Target, a CdiI immunity protein domain-containing protein from Enterobacterales: MKRNVFILESLLKVFDANYVVDSDVSLLSGLDVNNKHDLKKACELLLKDEYFSFSDKERNDFISTIDYFLEDKGCEFEDLLGNLSLVFDDDILNNRGFIFNIRDIISSY

Starting antibody Fv: VH: QVQLVQSGAEVKKPGASVKVSCKASGYTFLAYDINWVRQAPGQGLEWMGEIFIALGLTYYDEKFQGRVTMTRDTSISTAYMELSRLRSDDTAVYYCARLVNGEKNVLDYWGQGTTVTVSS VL: DIQMTQSPSFLSASVGDRVTITCRASQSVENWLAWYQQKPEKAPKRLIYKASNLESGVPSRFSGSGSGTEFTLTISSLQPEDFATYYCQQRYSEHGTFGQGTKLEIK

The site comprised a target loop (G30, L31, D32, N34, N35) and helical residues K36, H37, D38, K40, K41, E44, L45 and N101. Binder residues are marked HC (heavy chain) or LC (light chain) and numbered sequentially along each chain; unmarked residues are the target's. Binding was never measured, and every structure and outcome here came from prediction.

## Variant 1

HC F52→Y + HC N105→K changed a CDR-H2 ring resting against K41 and a CDR-H3 amide hydrogen-bonded to D38. The variant scored far below the starting design. It could not be placed reliably on the target, so neither substitution could be singled out.

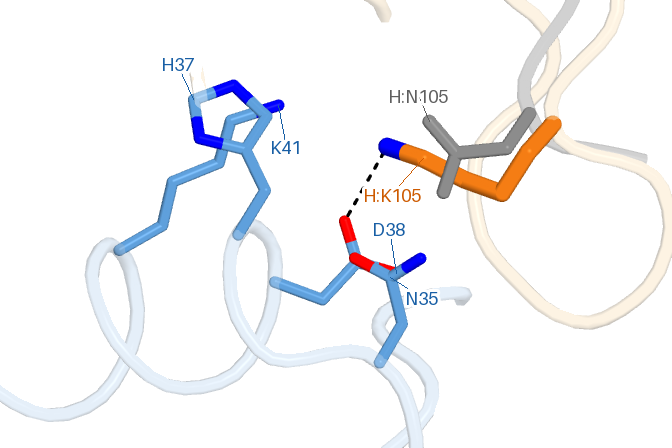
HC N105→K near N35, H37, D38 and K41, with the old side chain gray, the new one orange and target residues blue. Here and below, any dashes link polar atoms that lie close in one sampled model; some don't hold up in repeat predictions, and the text doesn't count them.

## Variant 2

HC D33→Q + LC E30→Q neutralized two acids, the first salt-bridged to K41 and the second only grazing N34. Predicted binding was greatly reduced. No dependable pose emerged, but losing a charge partner for K41 seemed the likelier cause.

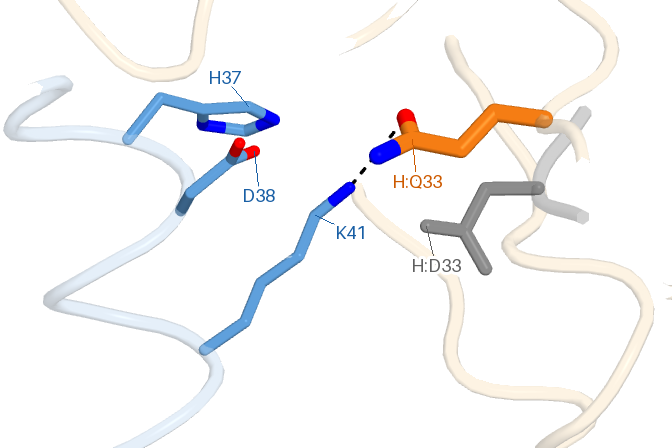
HC D33→Q beside H37, D38 and K41.

## Variant 3

HC N101→K + HC G102→R made two CDR-H3 residues basic. The asparagine had touched L31 and hydrogen-bonded to K41, while the glycine's backbone bonded to D38 and the G30 backbone. The calculation strongly disfavored the pair and left its placement uncertain. Added positive charge may have repelled K41, or the close backbone approach may have left no room for arginine.

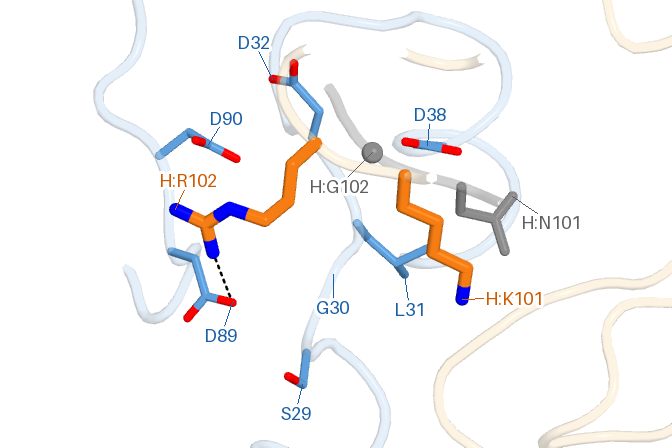
HC N101→K + HC G102→R with G30, L31, D32 and D38.

## Variant 4

In LC W32→Y + LC R91→Y, both old residues had met N35, the tryptophan by packing and the arginine through a backbone hydrogen bond. The change was expected to hurt badly. With no trustworthy pose, the contacts offered no explanation.

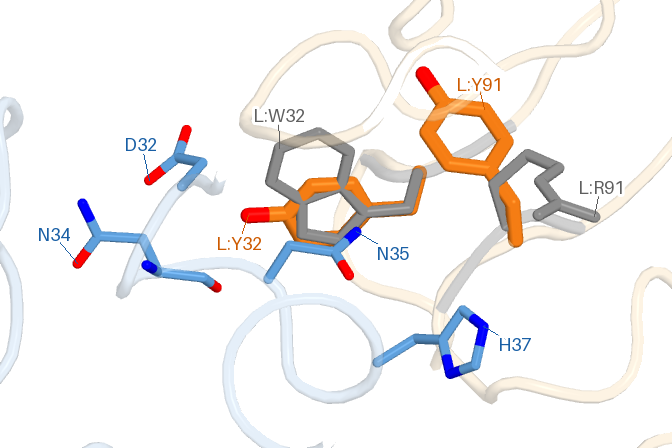
LC W32→Y + LC R91→Y overlaid on the earlier pose, near D32, N34, N35 and H37.

## Variant 5

HC Y59→L + HC N105→S replaced a ring lying against H37 and K40 and shortened a hydrogen-bond partner of D38. This scored far below the starting design, which remained the current lead. The pose was unresolved; the smaller side chains may have supported the helix too poorly.

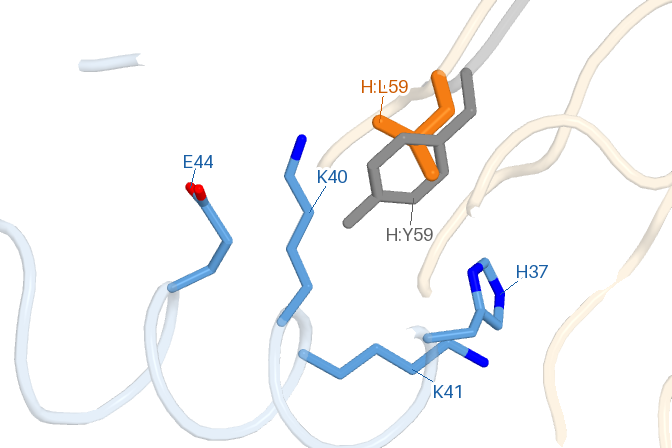
HC Y59→L among H37, K40, K41 and E44.

## Variant 6

HC F52→Y + LC S93→T added a hydroxyl to the ring on K41 and a methyl to a CDR-L3 residue that brushed H37. Predicted binding was improved, and the variant became the current lead.

HC Y52 reached L45 as well as K41, while LC T93 only skimmed K36 and H37. Next door, LC Y92 gained hydrogen bonds to the K36 backbone and to target N101. LC W32 picked up D32, and HC L55 lost E44. The branched threonine may have steadied its loop, though the two effects were not separated. Tolerance of HC Y52 here also cast suspicion on HC K105 in variant 1.

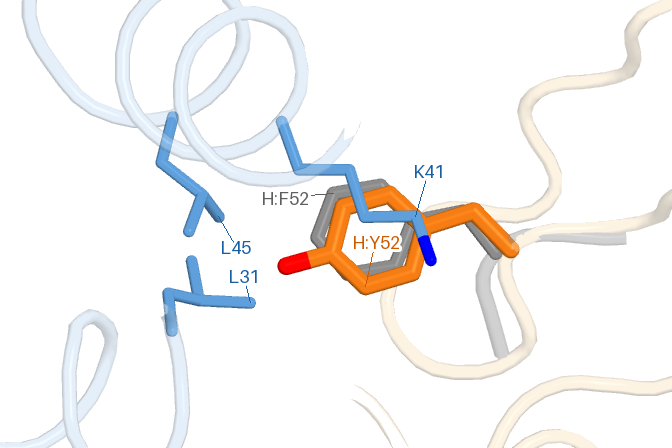
HC F52→Y with L31, K41 and L45.

## Variant 7

HC N101→S + HC V106→A trimmed CDR-H3. The asparagine had engaged L31 and K41; the valine had no lasting target contact. The calculation favored the pair, and both were carried forward.

HC S101 only brushed G30, L31, D38 and K41, HC A106 stayed off the target, and HC N105 lost its bond to D38. These sparser contacts did not explain the gain, which may have come from a more relaxed loop.

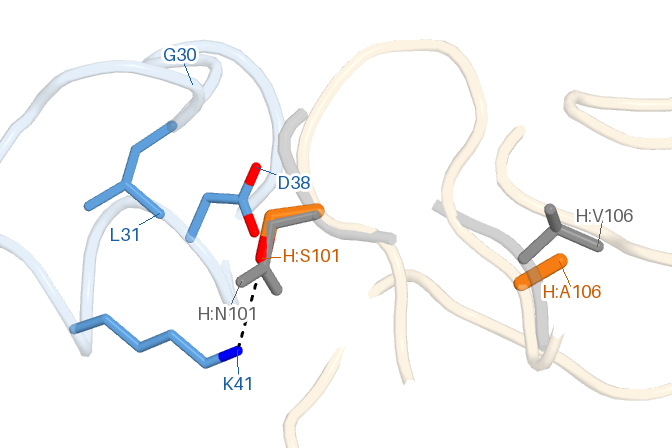
HC N101→S + HC V106→A near G30, L31, D38 and K41.

## Variant 8

HC Y52→F + HC S101→N restored two starting residues, replacing the tyrosine on K41 and L45 and the loosely engaged serine. Predicted binding was essentially unchanged, and the current lead was kept.

Phenylalanine covered the same two residues, so the hydroxyl looked dispensable. Asparagine packed against L31 and D38 and bonded to K41 again, but HC E103 now sat near the like-charged D32. Since this variant differed from the start only by LC S93→T + HC V106→A, that pair appeared sufficient for the gains so far.

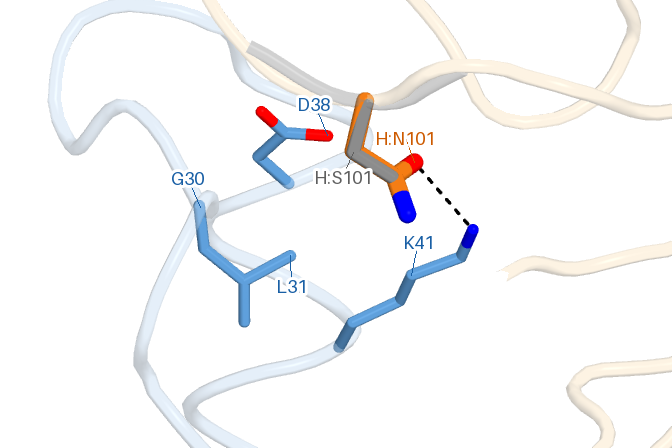
HC S101→N beside G30, L31, D38 and K41.

## Variant 9

HC Y52→M + LC R91→V exchanged the ring on K41 and L45 for a flexible chain and replaced the arginine whose backbone bonded to N35. The variant scored above the current lead and took its place.

HC M52 lay against K41 alone, and LC V91 kept the backbone bond, which needs no particular side chain. HC N105 regained D38, and LC W32 added a hydrogen bond to the N34 backbone. Methionine may have suited the lysine's hydrocarbon stem, and shedding a positive charge may have helped near a lysine-rich helix. Neither idea was tested alone.

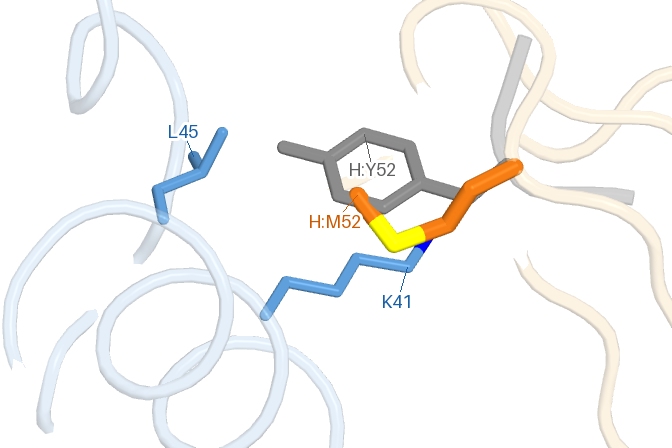
HC Y52→M with K41 and L45.

## Variant 10

HC E103→K + HC N105→K put lysines at a position with no steady contact and at one bonded to D38. Predicted binding was reduced.

HC K103 merely grazed D32 and D90. HC K105 formed a salt bridge with D38 and both packed against and hydrogen-bonded to N35 and H37. However, HC S101 lost a hydrogen bond to the G30 backbone that it made in the current lead. Fitting the longer side chain may have disturbed CDR-H3.

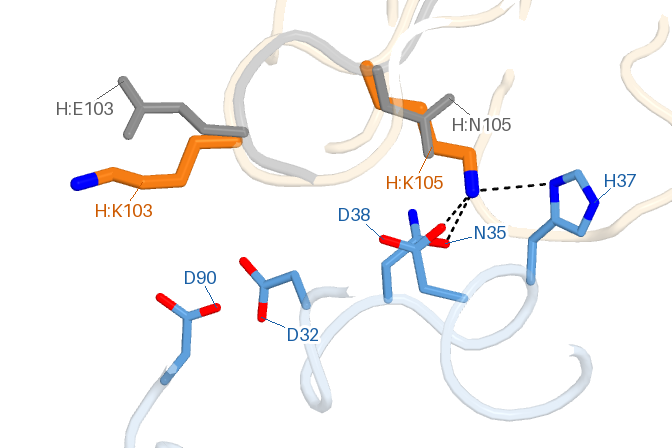
HC E103→K + HC N105→K with D32, N35, H37, D38 and D90.

## Variant 11

HC M52→Y + HC N105→K altered the methionine on K41 and the asparagine bonded to D38. The combination was disfavored by the calculation. Tyrosine kept the K41 contact, lysine again engaged N35, H37 and D38, and the bond from HC S101 to G30 again disappeared. The repetition pointed toward the lysine, without clearing the tyrosine.

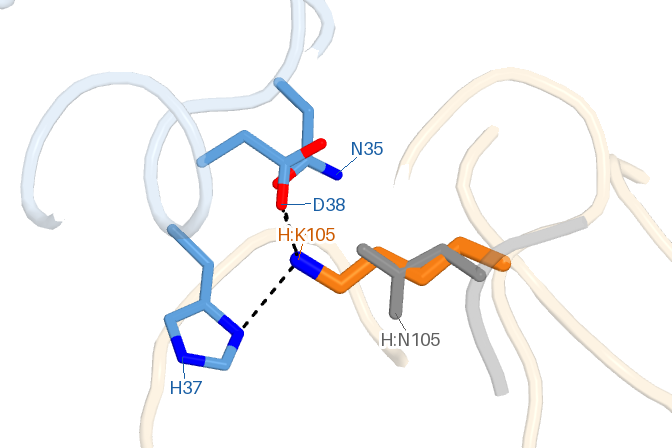
HC N105→K beside N35, H37 and D38.

## Variant 12

HC N105→K + LC G96→L paired the same change at the D38 contact with enlargement of a glycine that had no regular target partner. It scored below the current lead.

Leucine settled against H37, while LC E94 lost its contact there. The lysine repeated its interactions, and HC S101 switched its hydrogen bond from G30 to D38. Every variant containing HC K105 had fared worse, suggesting that burying its charge or rearranging the loop cost more than its contacts returned.

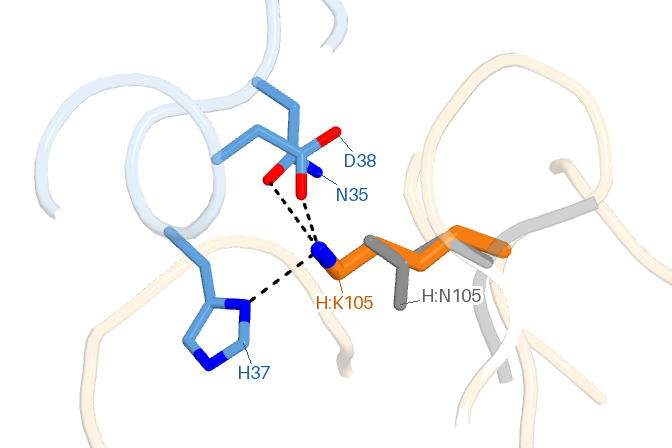
HC N105→K with target residues N35, H37 and D38.

## Variant 13

HC D33→E + HC G102→L lengthened the acid paired with K41 and added bulk to the glycine whose backbone held G30 and D38. These were expected to hurt severely, and the model found no convincing placement. As in variant 3, crowding at the glycine position was plausible, although the longer acid might also have misaligned the salt bridge.

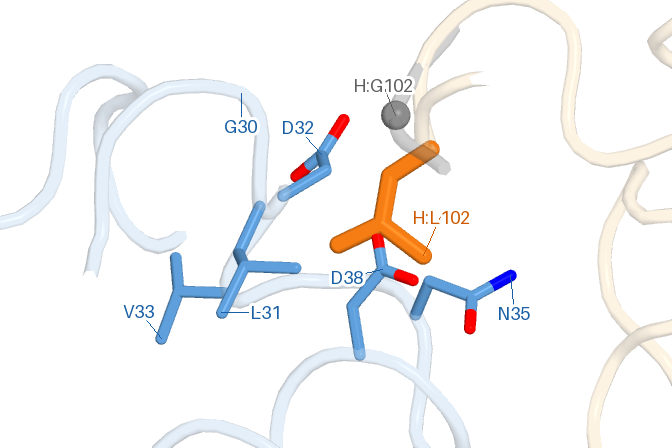
HC G102→L superposed on the earlier pose, near G30, L31, D32 and D38.

## Variant 14

HC Y59→H + HC S101→M changed the ring against K40 and the serine bonded to the G30 backbone. Predicted binding was sharply reduced.

Histidine only brushed E44. Methionine packed against L31 and K41 but lacked the serine's hydrogen bond, and HC E50 lost its salt bridge to K41. The new nonpolar contact probably could not repay these losses.

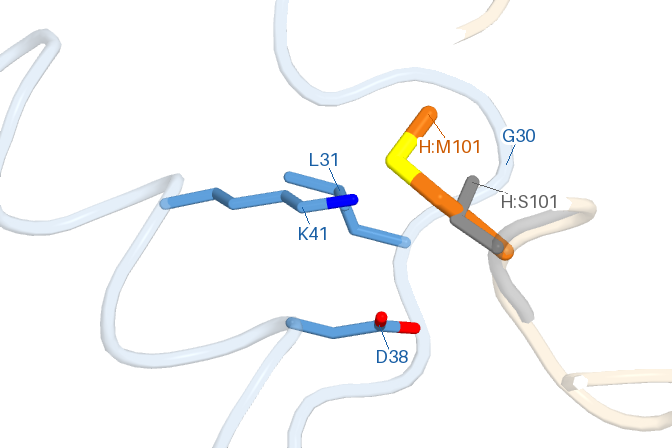
HC S101→M among G30, L31, D38 and K41.

## Variant 15

LC E30→Y + LC Y92→D replaced an acid that grazed N34 and a tyrosine that lay against N35 and K36. That tyrosine had also made backbone hydrogen bonds with K36 and H37 and a further bond to target N101. The calculation heavily disfavored the variant.

Neither new residue held a steady contact, the pose shifted, and HC S101 lost its bond to G30. Removing the aromatic anchor seemed the likelier cause, given how little LC E30 had touched.

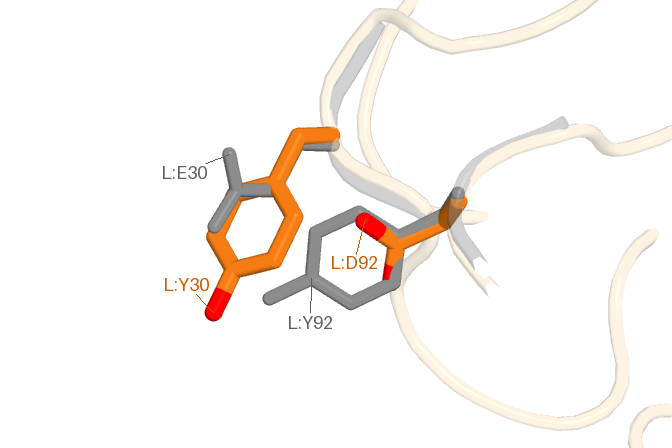
LC E30→Y + LC Y92→D, with the earlier binder overlaid on the variant's pose.

## The resulting design

Variant 9 was the best overall and scored far above the start, with a confidently predicted interface. It carried HC F52→M + HC N101→S + HC V106→A + LC R91→V + LC S93→T.

Final sequence: VH: QVQLVQSGAEVKKPGASVKVSCKASGYTFLAYDINWVRQAPGQGLEWMGEIMIALGLTYYDEKFQGRVTMTRDTSISTAYMELSRLRSDDTAVYYCARLVSGEKNALDYWGQGTTVTVSS VL: DIQMTQSPSFLSASVGDRVTITCRASQSVENWLAWYQQKPEKAPKRLIYKASNLESGVPSRFSGSGSGTEFTLTISSLQPEDFATYYCQQVYTEHGTFGQGTKLEIK

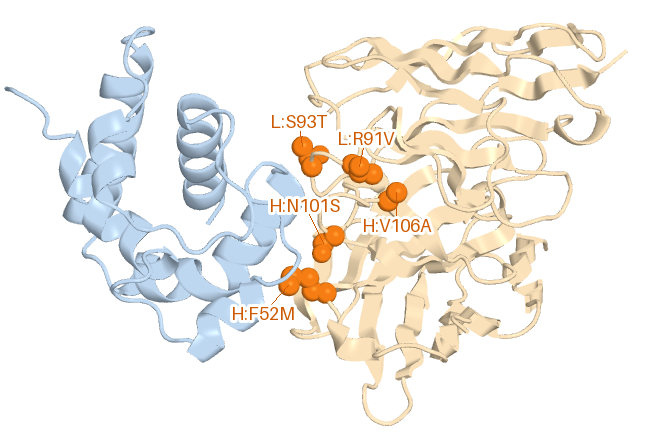
The whole final complex, with the target pale blue, the binder pale orange and side chains that differ from the start as orange spheres.

## What the predictions favored

Because substitutions came in pairs, these preferences remained inferences. Along the helix, the predictions favored acids facing lysines: HC D33 and HC E50 at K41, and LC E94 at K40. Nonpolar packing accompanied those salt bridges, with HC M52 on K41, HC L55 on L45, HC L57 on E44 and HC Y59 on K40. The aromatics LC W32 and LC Y92 held the stretch from D32 to H37.

Near G30 and D38, compact residues were favored: glycine at HC 102, serine or asparagine at HC 101, and asparagine at HC 105. Valine at LC 91, threonine at LC 93 and alanine at HC 106 accompanied gains despite little side-chain contact.

The calculation disfavored variants that altered HC D33, enlarged HC G102, or replaced LC W32, HC Y59 or LC Y92. It also disfavored those with lysine at HC 105, even when that lysine added contacts and a salt bridge.